The binder covered a patch on a DUF2325 domain-containing protein from Thermodesulfobacteriota, made up of the ends of two helices, the loops that follow them, and a rim including the first residue of the chain. Leucine and cysteine side chains lay there among polar and charged neighbours.

The target sequence was: MNVVLIGGMDRLERHYIEEAENCGVKLKVFSKSQTGLSSKIGSAEALILFTNKVSHRIRNEALNMAKARNIPVHMCHSCGICSLRTCLLNCLSPQ

The starting minibinder, 91 residues long, was: NKYVKYIFNIMKYAASAEQLARIMRNLFEFLRHSKKKQREFAKGLEMAIKRTERDLRENQHLQSHEDYQRRLRVLKMAKKVLPELRRKAAQ

Here is the predicted structure of the unmutated complex.
């Protein structure tokens, strides 16, 4: 399953990817403002958004792209590993 | 079997038995293009159940009572889901 993570702490990027791999998720992390976010979301099947550690510009761009592509968005209110784990399991259990 | 590690970790951290069941069914359906992969996934679930039983028996002191009880409920659900997935993989 391909998931894109928007926001979070740069120093935790490797830890985010490792946690996703432990659950069988291929994770791409975008923790900084970047041009061309729409092309980098690619074939993502879900989006995880860290609401407490993301710029308004990146948040709005990511939400607009997810809506346009009908990609589910899961919001995490903190950017820690435990919060990511919860969001990853929610991505794996769609309703 | 590569699924064992993933399923073991999912079982360890699932918030409820219901979440575990939804995840197992969703991942199984994701593999519907290959009956071989579906059978391997079901085998992985069986192996992860045995691994979880061993982990709970041997490492009970390393987790809170609430975490232990939650994992027991998840384990019980996994045992109910396993025959469902095996039947579907054989069809």
């Amino acid at each position: 399953m391909n998931v894109v993570l928007i926001g979070g702490m740069d120093r935790l990027e490797r830890h985010y990817i490792e946690e996703a791999e432990n659950c069988g998720v291929k994770l791409k992390v975008f923790s900084k403002s970047q041009t061309g976010l729409s092309s980098k979301i690619g074939s993502a099947e879900a989006l995880i958004l860290f609401t407490n550690k993301v710029s308004h510009r990146i948040r709005n761009e990511a939400l607009n792209m997810a809506k346009a592509r009908n990609i589910p968005v899961h919001m995490c209110h903190s950017c820690g590993i435990c919060s990511l784990r919860t969001c990853l399991l929610n991505c794996l259990s769609p309703q | 079997n590569k699924y064992v590690k993933y399923i073991f970790n999912i079982m360890k951290y699932a918030a409820s038995a219901e979440q575990l069941a939804r995840i197992m069914r969703n991942l199984f359906e994701f593999l519907r293009h290959s009956k071989k992969k579906q059978r391997e996934f079901a085998k992985g679930l069986e192996m992860a159940i045995k691994r979880t039983e061993r982990d709970l028996r041997e490492n009970q002191h390393l987790q809170s009572h609430e975490d232990y009880q939650r994992r027991l409920r998840v384990l019980k659900m996994a045992k109910k889901v396993l025959p469902e997935l095996r039947r579907k993989a054989a069809q």

All structures and binding effects described here were computed rather than measured and, however reasonable they seem, remain predictions. At the outset, the binder met the target through Tyr6, Asn9, Ile10 and Tyr13 on its first helix, and Gln19, Arg22, Ile23 and Asn26 on its second. Each round was built on the running best and compared with it.

In the first round, Tyr6→Met gave a better predicted binder, which became the running best. Methionine lay against the target's Cys23 and Gly24 as tyrosine had, and its flexibility may have suited this helix end better than a rigid ring. Elsewhere, binder Gln19 gained a hydrogen bond to target Ser93, while binder Asn9 lost one to the backbone of target Asn22.

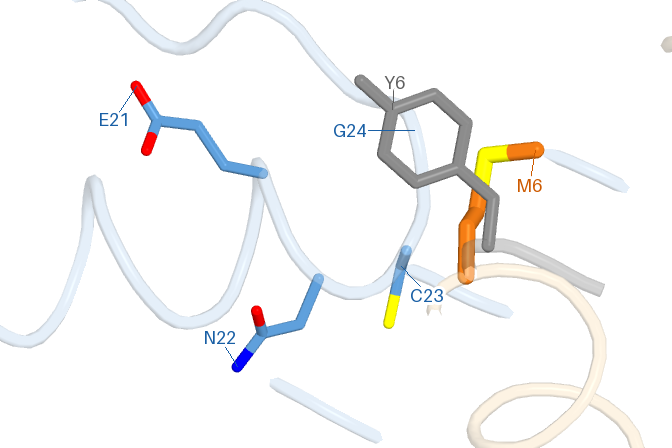
Tyr6→Met beside target Asn22, Cys23 and Gly24, with the old side chain in gray, the new one in orange and target residues in blue. The close-ups each come from a single predicted structure, whose polar contacts are dashed; the discussion ignores those that don't recur across predictions.

With Ala14→Glu in the second round, predicted affinity was far lower. This binder loop alanine had only grazed target Leu89, and the variant could not be placed reliably on the target. There may have been no room for a larger, charged group beside the leucine.

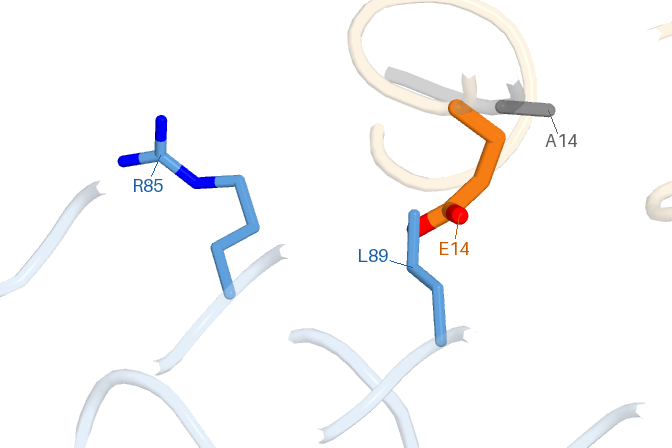
Ala14→Glu, overlaid on the earlier pose, near target Arg85 and Leu89.

The third round, Ile10→Ser/Phe30→Leu, was predicted to be very harmful. Binder Ile10 had rested against target Cys23 and Leu89, whereas Phe30, on the second helix, merely brushed target Met1 and Glu45. No dependable binding mode remained. Losing the isoleucine's nonpolar packing seemed the likelier cause, although the swaps were not separated.

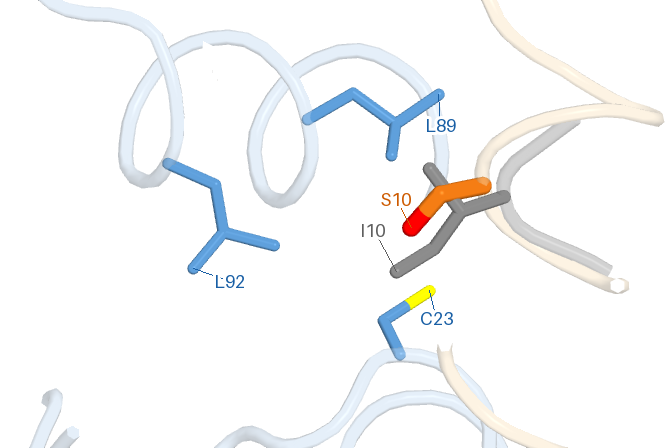
Ile10→Ser with target Cys23, Leu89 and Leu92.

Ile23→Met, in the fourth round, made a much poorer predicted binder. The isoleucine had nestled against target Leu89, Leu92 and Ser93, and with methionine the complex became uncertain. Since both side chains are hydrophobic, the site probably depended on isoleucine's compact, branched shape.

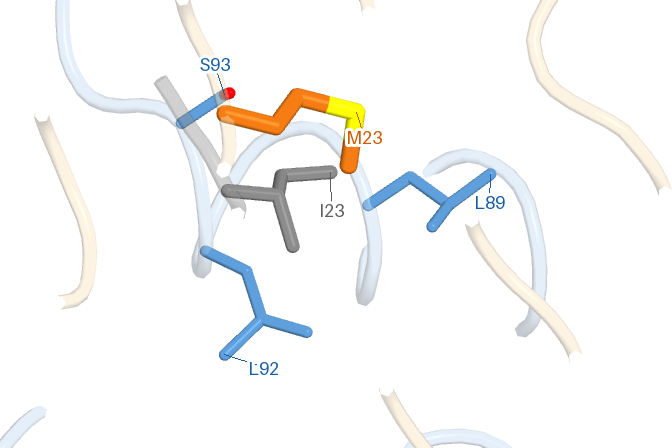
Ile23→Met among target Leu89, Leu92 and Ser93.

The fifth round introduced Gln19→Val, and predicted affinity fell steeply. The glutamine had formed hydrogen bonds to target Asn90 and Ser93. Valine's short, nonpolar side chain can make neither, which may explain why no convincing complex emerged.

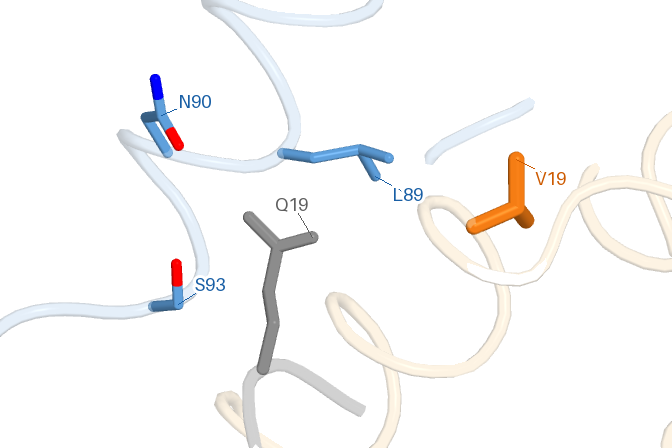
Gln19→Val, overlaid on the earlier pose, by target Asn90 and Ser93.

In the sixth round, Ile23→Ser was predicted to be severely harmful, leaving the binder's placement unresolved. Small, polar serine presumably could not cover target Leu89 and Leu92 as isoleucine had.

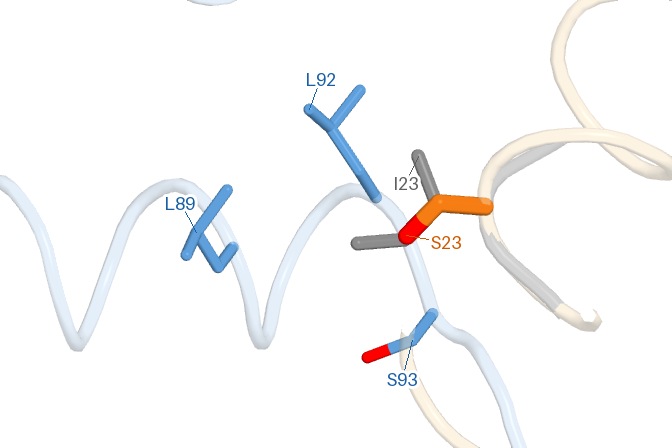
Ile23→Ser, set on the earlier pose, with target Leu89, Leu92 and Ser93.

The seventh round, Asn26→Glu/Phe30→Glu, yielded a far poorer predicted binder with no trustworthy pose. Binder Asn26 had hydrogen-bonded to the backbone of target Leu92 and leaned on target Pro94. Glutamate cannot donate a hydrogen bond, and at position 30 it might also have repelled target Glu45, so either swap could have been responsible.

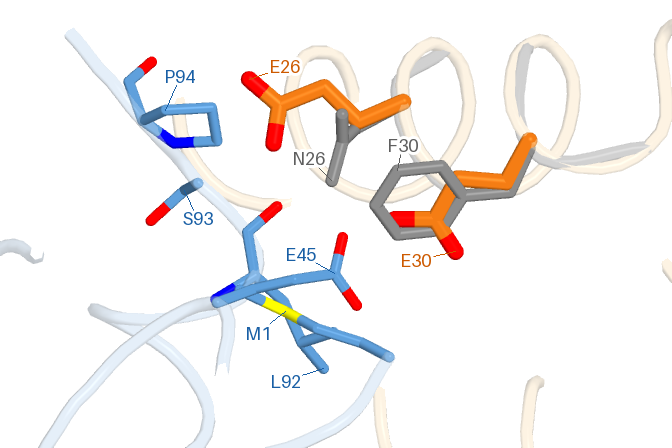
Asn26→Glu/Phe30→Glu, set on the earlier pose, near target Met1, Glu45, Leu92 and Pro94.

After Ile23→Val in the eighth round, predicted affinity was lower. Valine still met target Leu92 and Ser93 but no longer reached Leu89. Binder Arg22 gained a hydrogen bond to the backbone of target Ser93, and binder Asn26 lost touch with target Pro94. Valine keeps isoleucine's branching with one carbon fewer, perhaps why it cost less than methionine or serine.

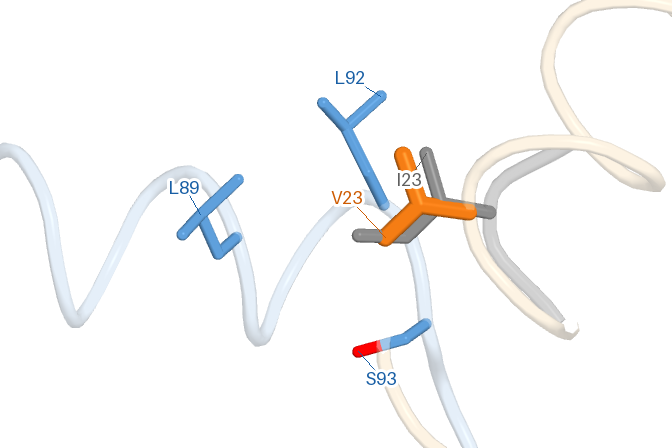
Ile23→Val beside target Leu89, Leu92 and Ser93.

Met6→Gln, the ninth round's swap, was predicted to be harmless but offered no clear gain, so methionine stayed. Glutamine covered the same target residues, Cys23 and Gly24, suggesting that a flexible chain of this length could serve even with a polar tip.

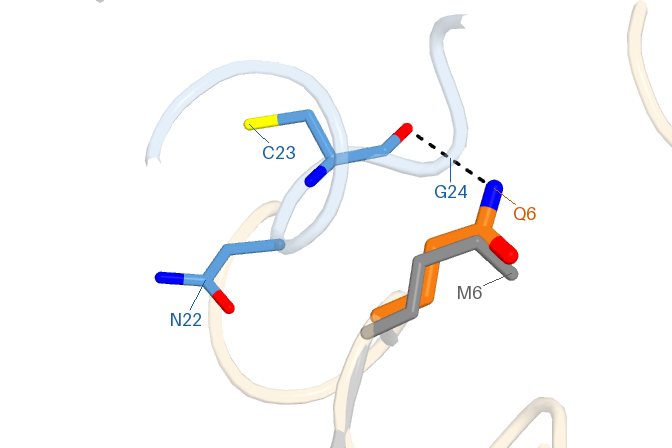
Met6→Gln with target Asn22, Cys23 and Gly24.

The tenth round combined Arg22→Leu/Asn26→Gln, and predicted affinity was much lower. Binder Arg22 had lain against target Ser93, close to the bond from binder Asn26 to the target backbone. Removing the arginine or lengthening the amide could have disturbed this region, but the modelled complex was too uncertain to say which.

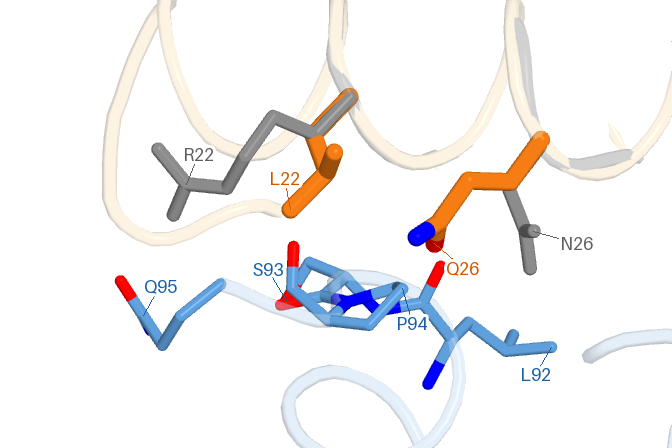
Arg22→Leu/Asn26→Gln, superimposed on the earlier pose, along target Leu92, Ser93, Pro94 and Gln95.

In the eleventh round, Gln19→Tyr produced a much poorer predicted binder that lacked a well-defined position on the target. Although tyrosine can form hydrogen bonds, its bulky ring probably could not reproduce glutamine's links to target Asn90 and Ser93.

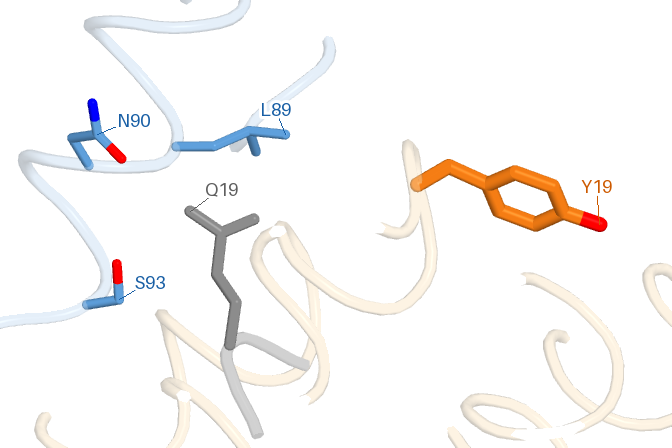
Gln19→Tyr, superimposed on the earlier pose, near target Leu89, Asn90 and Ser93.

Asn26→Lys/Phe30→Arg, in the twelfth round, was predicted to be helpful, and both swaps entered the running best. Lysine gave up the hydrogen bond to target Leu92 for one to the backbone of target Cys91, and stretched along the target's Met1, Leu92 and Pro94. Where phenylalanine had made only glancing contact, arginine pressed against target Met1 and formed a salt bridge with target Glu45. That charge pairing plausibly contributed, though neither swap was tested alone.

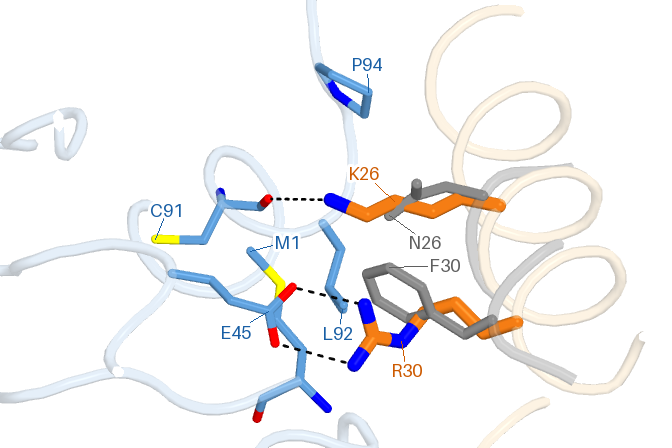
Asn26→Lys/Phe30→Arg with target Met1, Glu45, Cys91, Leu92 and Pro94.

The thirteenth round, Gln60→Pro, left predicted affinity essentially unchanged and was not carried forward. Proline often disrupts helices, but this position on the binder's third helix had no lasting contact with the target before or after.

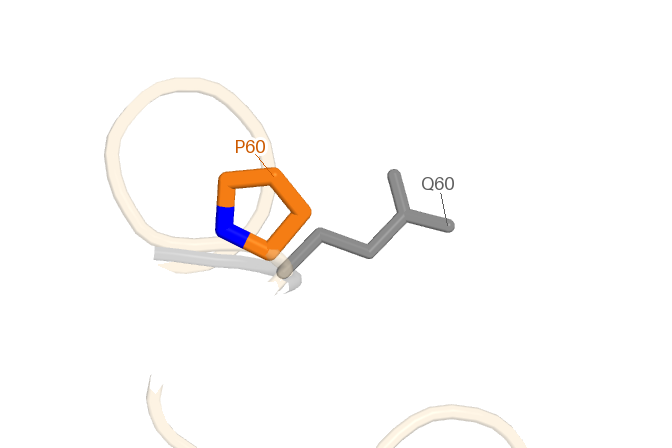
Gln60→Pro, with no target residue near enough to be drawn.

With Ile10→Tyr/Ile23→Met in the fourteenth round, the design became a far poorer predicted binder and could not be positioned with any certainty. Both isoleucines had touched target Leu89. Methionine at position 23 had already been damaging in an earlier background, so the tyrosine's share could not be judged.

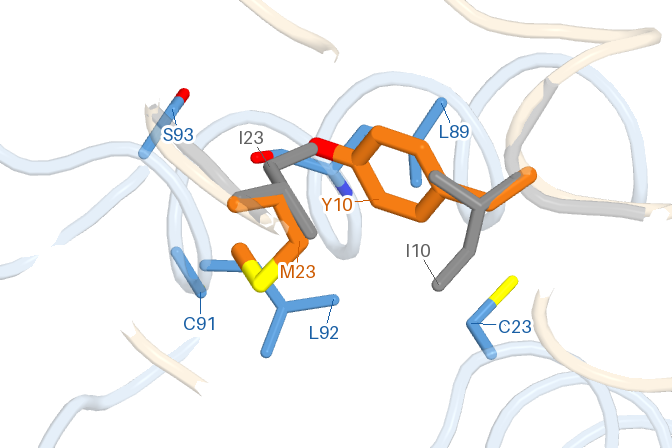
Ile10→Tyr/Ile23→Met, overlaid on the earlier pose, by target Cys23, Leu89, Leu92 and Ser93.

In the fifteenth round, Tyr13→Glu/Arg30→Tyr lowered predicted affinity sharply. Glutamate kept position 13 in contact with target Arg85. Tyrosine at position 30 still touched target Met1, but replaced the salt bridge to target Glu45 with packing and a hydrogen bond, while binder Lys26 lost its hold on target Cys91 and Pro94. The missing charge pair may have mattered, although the glutamate could not be ruled out.

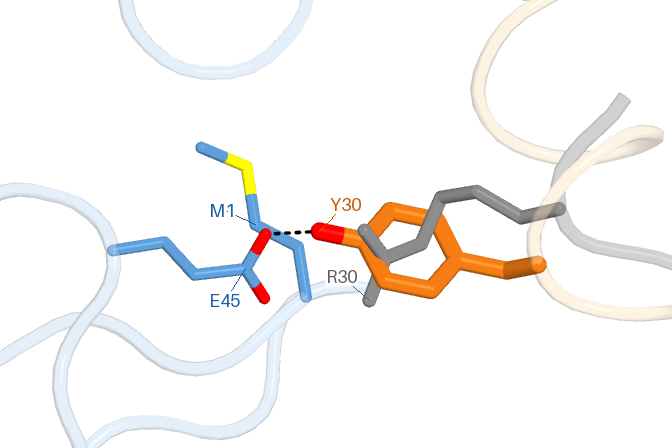
Arg30→Tyr beside target Met1 and Glu45.

Tyr13→His followed in the sixteenth round; predicted affinity was higher, and the variant became the running best. Histidine lay against target Arg85 just as tyrosine had, and binder Asn9 recovered its hydrogen bond to the backbone of target Asn22. Binder Lys26 again let go of target Cys91 and Pro94, suggesting that those contacts were dispensable. The smaller ring may have let the first helix settle more closely, but the contacts did not fully explain the gain.

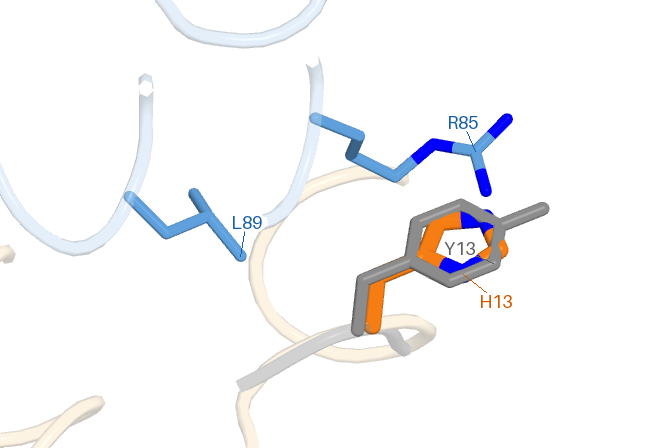
Tyr13→His near target Arg85 and Leu89.

The seventeenth round's swap, Ile10→Phe, was predicted to be very harmful, and no reliable complex was obtained. The space that isoleucine filled against target Cys23 and Leu89 was probably too tight for an aromatic ring, however hydrophobic.

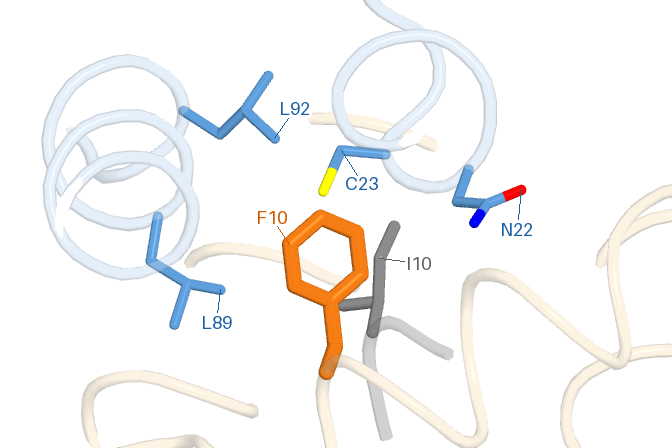
Ile10→Phe with target Asn22, Cys23, Leu89 and Leu92.

In the eighteenth round, Met6→Ser/Gln19→Ser gave a much poorer predicted binder whose placement was unclear. Serine was probably too short to replace methionine against target Asn22, Cys23 and Gly24, or to reach target Asn90 and Ser93 as glutamine had. The two effects could not be separated.

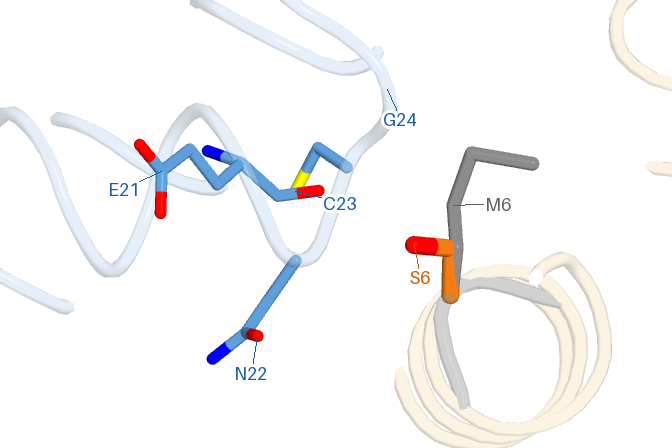
Met6→Ser, set on the earlier pose, beside target Asn22, Cys23 and Gly24.

The best design overall came from the sixteenth round. It carried Tyr6→Met/Tyr13→His/Asn26→Lys/Phe30→Arg and was a far better predicted binder than the start, with a confidently modelled interface.

Its sequence was: NKYVKMIFNIMKHAASAEQLARIMRKLFERLRHSKKKQREFAKGLEMAIKRTERDLRENQHLQSHEDYQRRLRVLKMAKKVLPELRRKAAQ

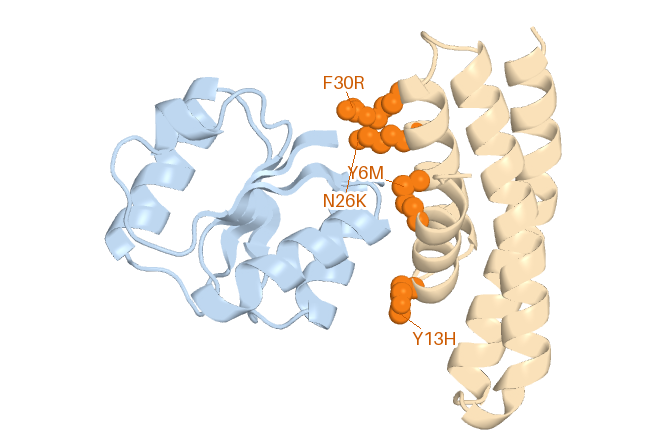
The whole final complex, with the target in pale blue, the binder in pale orange and side chains that differ from the start as orange spheres.

Taken together, the predictions favored a binder with isoleucine at positions 10 and 23, fitted around target Leu89, and glutamine at 19, hydrogen-bonded to target Asn90 and Ser93. Around this core they preferred a flexible methionine or glutamine at 6 and histidine at 13, along with lysine at 26 and arginine at 30 as a pair, the arginine facing target Glu45. Binder Asn9 and Arg22 also made contact, but neither was varied alone. The predictions argued against changing the size or shape of either isoleucine, putting valine or tyrosine at 19, replacing the small alanine at 14 with glutamate, or making positions 26 and 30 both acidic.